The target is an XRE family transcriptional regulator from Bacillota.

Target sequence: MTKETIAEKLLKLRSKKPRYEVAKEVGISLSALQMYENGQRIPRDDIKVRIANYYKVSVEAIFFDTKPHESCGSNEERRKTS

Starting antibody Fv, numbered sequentially along each chain: VH: QVQLQQSDAELVKPGASVKISCKASGYTSTFLLLHWVKQKPEQGLEWIGYIIRREGDTKYNEKFKGKATLTADKSSSTAYMQLNSLTSEDSAVYFCKMHSLSYWGQGTTLTVSS VL: DIVMTQSQKFMSTSLGNRVSVTCKASQNLYKDLAWFQQKPGQSPKTLIYSASNRASGVPDRFTGSGSGTDFTLTINNVQSEDLAEYFCQQDDILELTFGGGTKLEIK

All structures and binding outcomes here are computed predictions, not measurements.

Would ordering heavy-chain D57I/light-chain I93M give me a better predicted binder than the starting design?

Result: No, a far worse one, so the starting design remains the template for further changes. Heavy-chain Asp57 forms a salt bridge with target Lys12, and light-chain Ile93 rests against target Lys16 and Pro18. The new design cannot be placed reliably. Losing the charge pair may hurt, but the two changes cannot be separated.

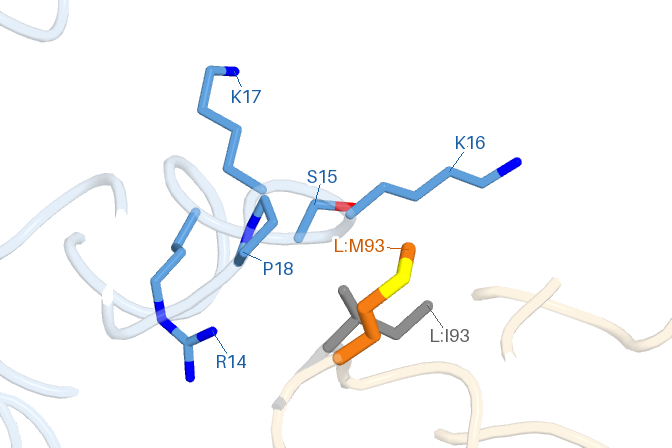
Light-chain I93M laid onto the earlier pose, with the old side chain gray, the new one orange and target Arg14 to Pro18 blue. These views use one predicted model apiece and draw its polar contacts as dashes; some don't hold up in repeat predictions, and the text doesn't count them.

Is predicted binding preserved, improved or reduced following light-chain I93S?

Result: Reduced. Serine offers less nonpolar surface for target Lys16 and Pro18, which may matter in this template, though there is no dependable pose to confirm it.

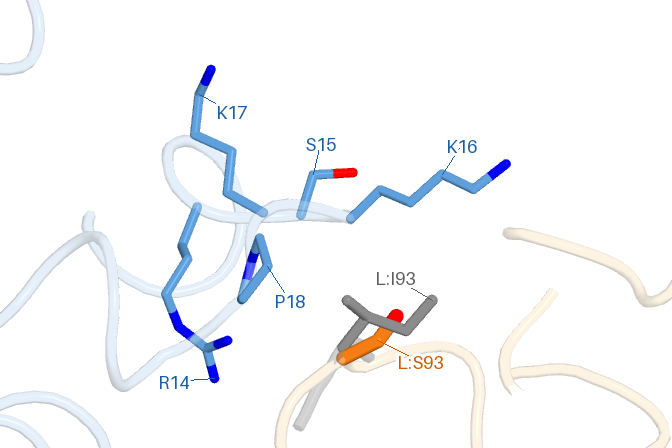
Light-chain I93S beside target Arg14 to Pro18.

Is the heavy-chain I52Y design expected to bind worse?

Result: Yes, far worse. This CDR-H2 isoleucine nestles among target Glu8, Leu11 and Lys12. Tyrosine is plausibly too bulky for that helix surface, although the design's placement is uncertain.

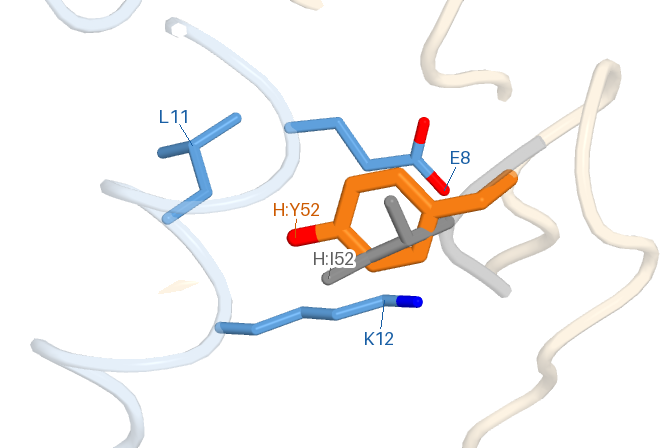
Heavy-chain I52Y with target Glu8, Leu11 and Lys12.

What is the predicted effect of light-chain N28D?

Result: Unfavourable: binding suffers. This CDR-L1 asparagine only grazes target Tyr20, and the aspartate design has no convincing pose. The contacts do not explain the loss.

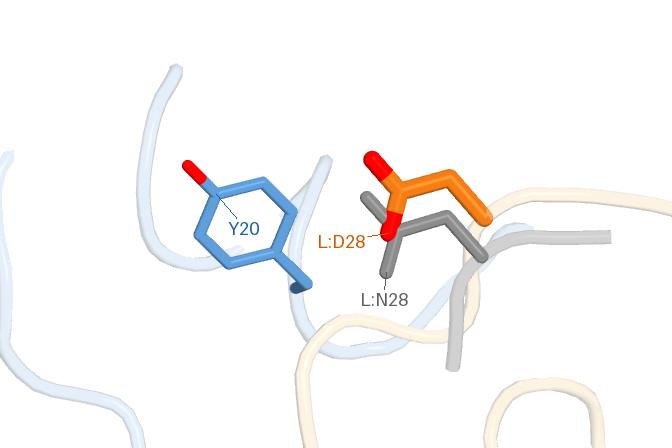
Light-chain N28D near target Tyr20.

Which way does modelled binding move with heavy-chain H99Y?

Result: Sharply upward, and this design becomes the template. The CDR-H3 histidine scarcely reaches target Arg19. Tyrosine lies against target Leu11 and Glu37 and hydrogen-bonds to Arg19 and Glu37. Its longer reach probably fills a gap while delivering a hydroxyl to charged partners.

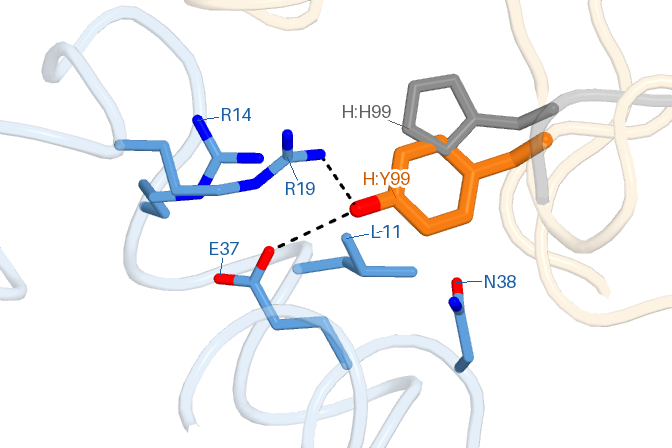
Heavy-chain H99Y among target Leu11, Arg19 and Glu37.

Would light-chain Y30Q give me a better predicted binder than I have now?

Result: No, a worse one. The CDR-L1 tyrosine touches target Tyr20 and Leu30, whereas glutamine keeps only Tyr20. A polar amide seems a poor cover for this hydrophobic patch.

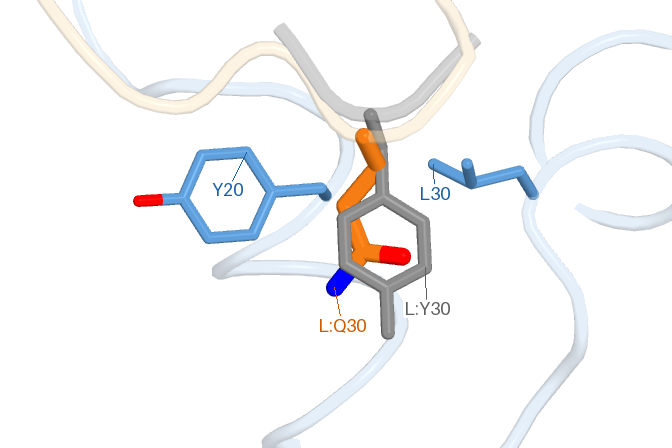
Light-chain Y30Q with target Tyr20 and Leu30.

Is computed binding preserved, improved or reduced following light-chain D32E?

Result: Preserved. Both acids form a salt bridge from CDR-L1 to target Arg19. The longer glutamate also reaches target Leu30 and hydrogen-bonds to Gln34 without evident benefit, so the template keeps aspartate.

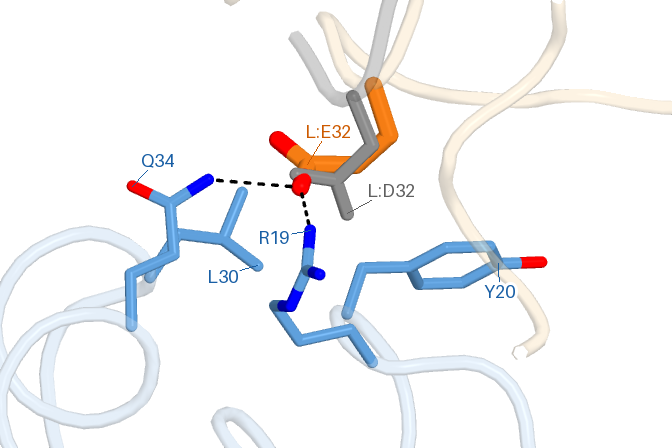
Light-chain D32E with target Arg19, Leu30 and Gln34.

Is the heavy-chain E55L/light-chain E95L design expected to bind worse?

Result: No, better, and both changes enter the template. Heavy-chain Leu55 gives up salt bridges to target Lys9 and Lys12 but lies against both, keeping a backbone hydrogen bond to Glu8. Light-chain Leu95 likewise loses its salt bridge to target Lys16 but stays in contact. Heavy-chain Tyr50 gains a hydrogen bond to target Ser15. Exposed charge pairs may be worth less here than covering the lysines' hydrocarbon stems, though neither change earns the credit alone.

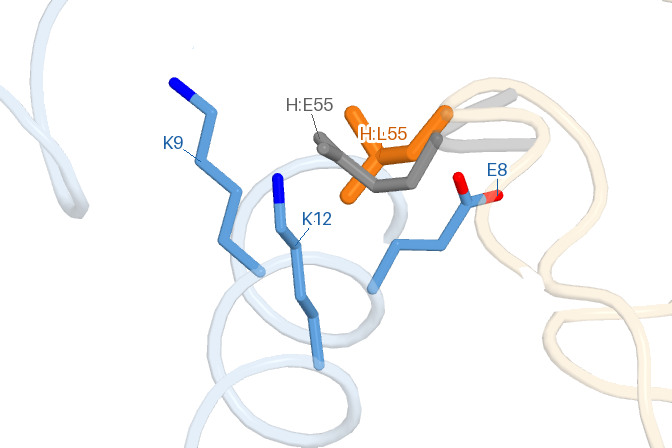
Heavy-chain E55L with target Glu8, Lys9 and Lys12.

What is the predicted effect of light-chain I93S on this template?

Result: Neutral: binding is essentially unaltered, and isoleucine stays. Serine loses target Pro18 but hydrogen-bonds to the Lys16 backbone, while light-chain Asp92 gains a bond to the backbone of target Tyr20. The improved interface may now absorb a change that hurt earlier.

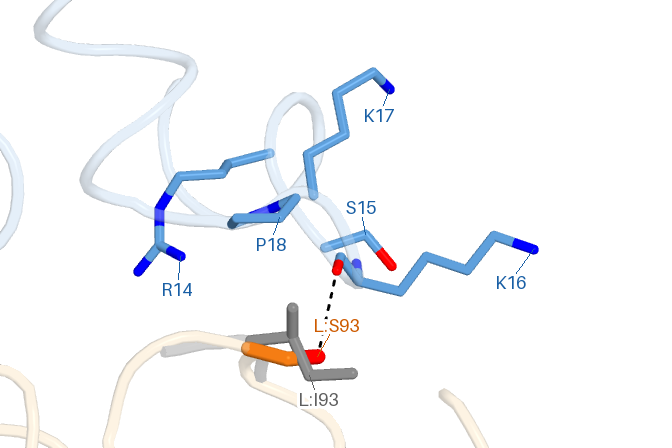
Light-chain I93S alongside target Arg14 to Pro18.

Which way does modelled binding move with heavy-chain I52L/R54L?

Result: It stays about flat, and the template stands. Heavy-chain Leu52 keeps isoleucine's contacts. Leu54 loses hydrogen bonds to target Thr2 and Thr5, but touches Glu4 and retains its backbone bond to Glu8. Heavy-chain Arg53 adds another to target Glu8, perhaps compensating, while heavy-chain Tyr50 loses its bond to target Ser15.

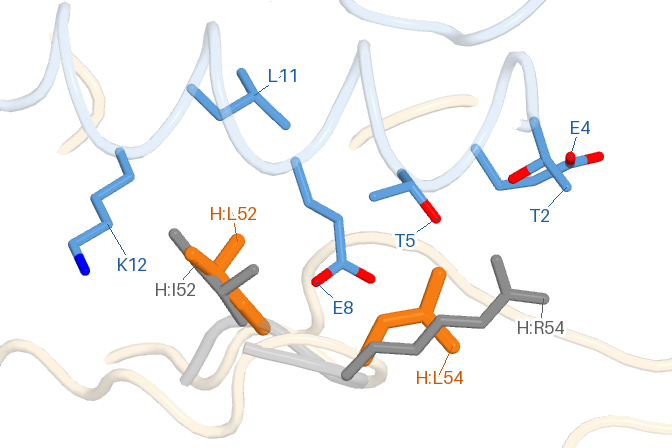
Heavy-chain I52L/R54L with target Thr2, Glu4, Thr5, Glu8, Leu11 and Lys12.

Would ordering light-chain K31N give me a better predicted binder?

Result: No, an equivalent one, which is not adopted. This CDR-L1 lysine has no lasting target contact and asparagine merely brushes target Leu30, so the position appears peripheral.

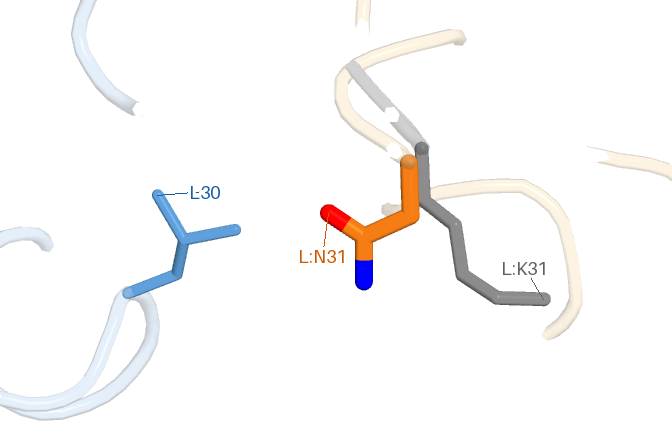
Light-chain K31N near target Leu30.

Is predicted binding preserved, improved or reduced following heavy-chain R54L/light-chain D32E?

Result: Preserved, with neither change kept. Heavy-chain Leu54 forfeits target Thr2 and Thr5 but holds its backbone bond to Glu8, and heavy-chain Tyr50 releases target Ser15. Light-chain Glu32 still pairs with target Arg19 and adds contact with Leu30, possibly offsetting the losses.

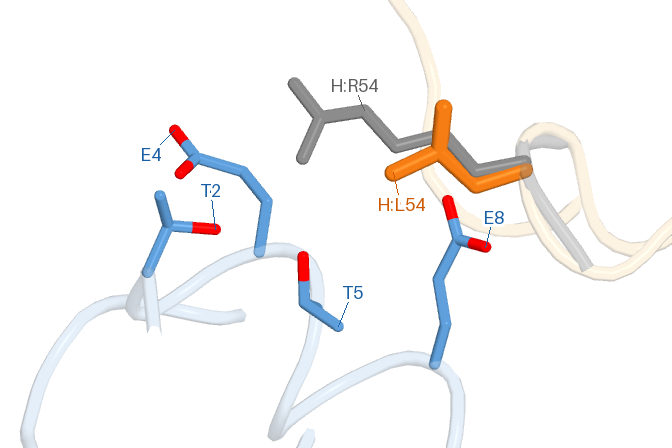
Heavy-chain R54L with target Thr2, Glu4, Thr5 and Glu8.

Is the light-chain Y30V/I93V design expected to bind worse?

Result: No, about equally, and the template is unchanged. Light-chain Val30 still meets target Tyr20 and Leu30, and light-chain Val93 still meets target Lys16 and Pro18. Smaller nonpolar side chains seem sufficient.

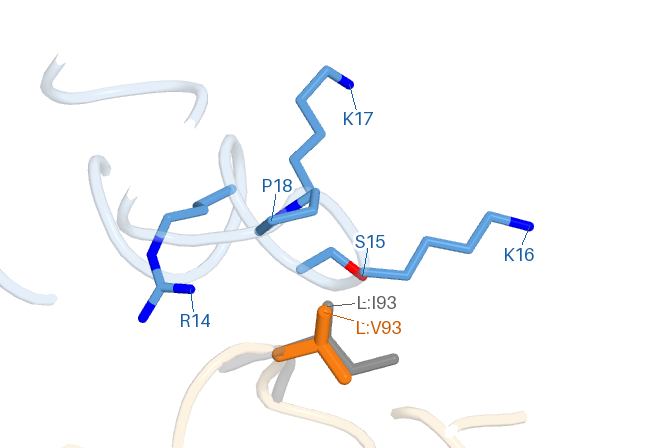
Light-chain I93V beside target Arg14 to Pro18.

What is the predicted effect of heavy-chain R54L alone?

Result: Strongly unfavourable, even though light-chain Asp92 gains a bond to the backbone of target Tyr20. Leucine still touches target Glu8, but loses its backbone hydrogen bond there along with the bonds to Thr2 and Thr5. Both paired designs containing R54L retain that backbone bond, suggesting that the seating of CDR-H2 matters more than arginine itself.

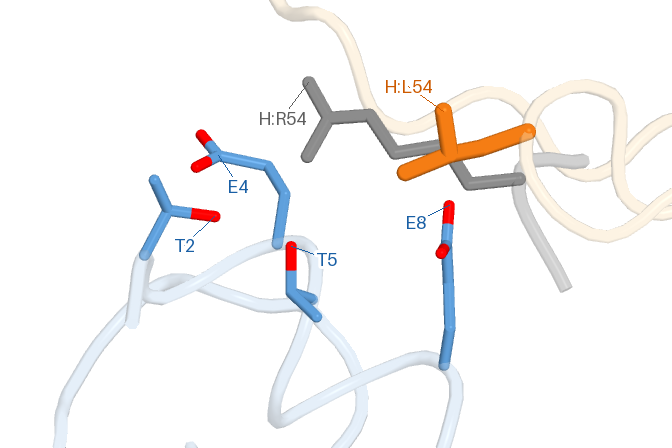
Heavy-chain R54L beside target Thr2, Glu4, Thr5 and Glu8.

Which way does modelled binding move with heavy-chain L32V/I52L?

Result: Hardly at all, and the template stays. In CDR-H1, the shorter Val32 keeps target Glu4 and Glu8 but loses Asn38. Heavy-chain Leu52, Leu55 and Tyr50 lose target Leu11, Lys12 and Ser15, respectively. These contacts appear dispensable here.

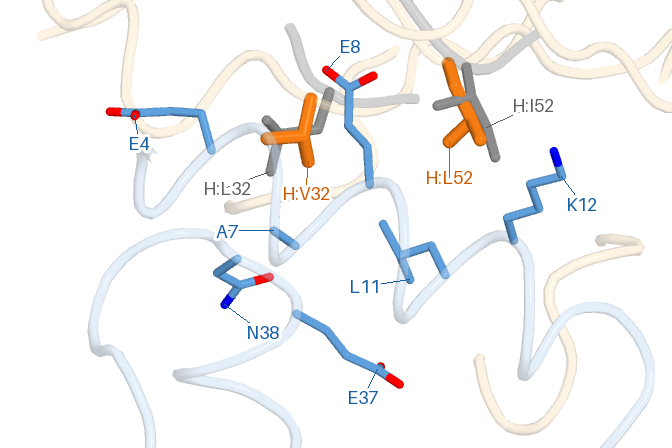
Heavy-chain L32V/I52L with target Glu4, Glu8, Leu11, Lys12 and Asn38.

Would heavy-chain L33I give me a better predicted binder?

Result: No, a far worse one. Either CDR-H1 residue touches target Leu11, but heavy-chain Ile52 now loses that contact and heavy-chain Tyr99 loses its hydrogen bond to target Glu37. Branching closer to the backbone may displace these neighbours.

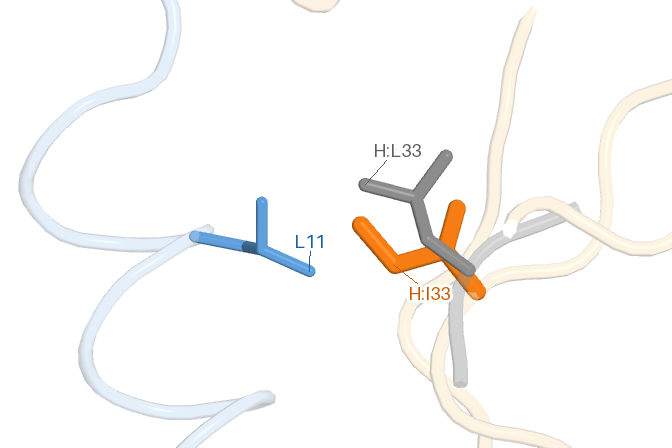
Heavy-chain L33I against target Leu11.

Is computed binding preserved, improved or reduced following heavy-chain L32F/I52M?

Result: Preserved, and neither change is adopted. Phenylalanine adds target Ala7, while methionine keeps isoleucine's partners. Heavy-chain Arg53, Arg54 and Tyr99 gain contacts with target Glu8, Thr5 and Asn38, respectively, while heavy-chain Leu33, Tyr50 and Leu55 each lose one. Gains and losses seem to cancel.

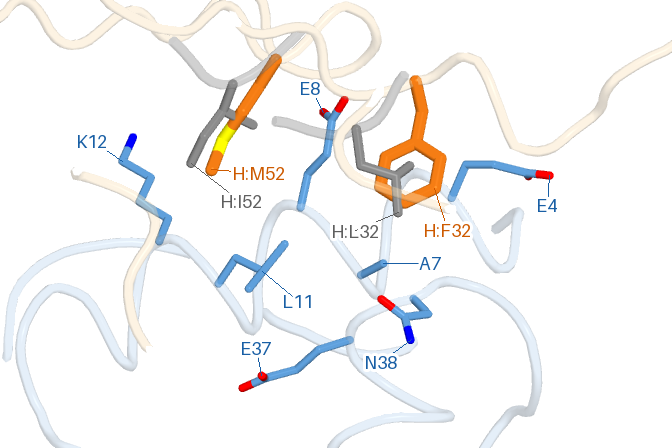
Heavy-chain L32F/I52M with target Glu4, Ala7, Glu8, Leu11, Lys12 and Asn38.

Is the heavy-chain L55E/light-chain Y30I design expected to bind worse?

Result: Yes, worse. Heavy-chain Glu55 restores salt bridges to target Lys9 and Lys12 but loses packing against Lys9. Light-chain Ile30 keeps target Tyr20 and Leu30, as the tolerated valine does. The glutamate is therefore the likelier cause, though it is not isolated.

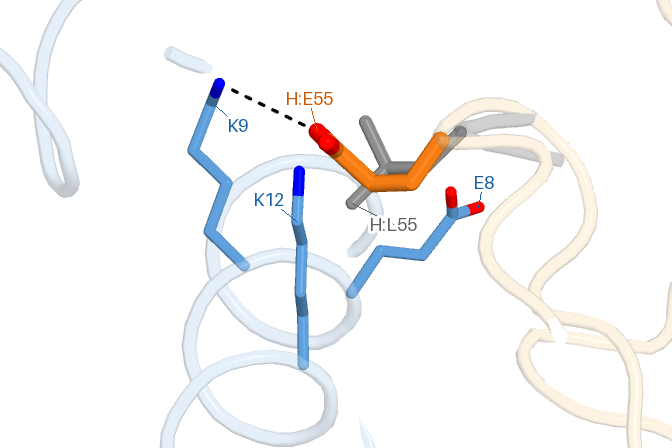
Heavy-chain L55E with target Glu8, Lys9 and Lys12.

The best design overall carries heavy-chain E55L/H99Y and light-chain E95L. It is predicted to bind far better than the start, with a confidently modelled interface.

Final sequence: VH: QVQLQQSDAELVKPGASVKISCKASGYTSTFLLLHWVKQKPEQGLEWIGYIIRRLGDTKYNEKFKGKATLTADKSSSTAYMQLNSLTSEDSAVYFCKMYSLSYWGQGTTLTVSS VL: DIVMTQSQKFMSTSLGNRVSVTCKASQNLYKDLAWFQQKPGQSPKTLIYSASNRASGVPDRFTGSGSGTDFTLTINNVQSEDLAEYFCQQDDILLLTFGGGTKLEIK

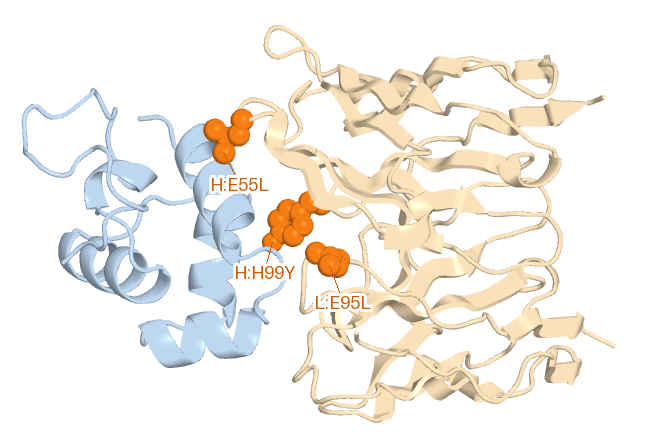
The final complex, with the target pale blue, the binder pale orange and side chains that differ from the start as orange spheres.

What does this target want from a binder?

The predictions favour tyrosine at heavy-chain 99 most clearly, linking target Leu11, Arg19 and Glu37. They also favour leucines over glutamates at heavy-chain 55 and light-chain 95, taken together, against the target's lysines.

Along the target helix bearing Glu8 and Leu11, they favour heavy-chain Leu33, a nonpolar residue at 32, a nonaromatic hydrophobic one at 52, and Arg54 with its backbone bond intact. On the light chain, they favour a hydrophobic residue at 30 and accept either acid at 32. Light-chain Asp91, Asp92 and Leu94 hold target Arg14, Ser15 and Arg19 in the model, but are never varied.

The predictions argue against heavy-chain L33I, I52Y and R54L alone, light-chain Y30Q and N28D, and the heavy-chain D57I/light-chain I93M pair. Serine at light-chain 93 is tolerated only in the improved template, so isoleucine is the safer choice.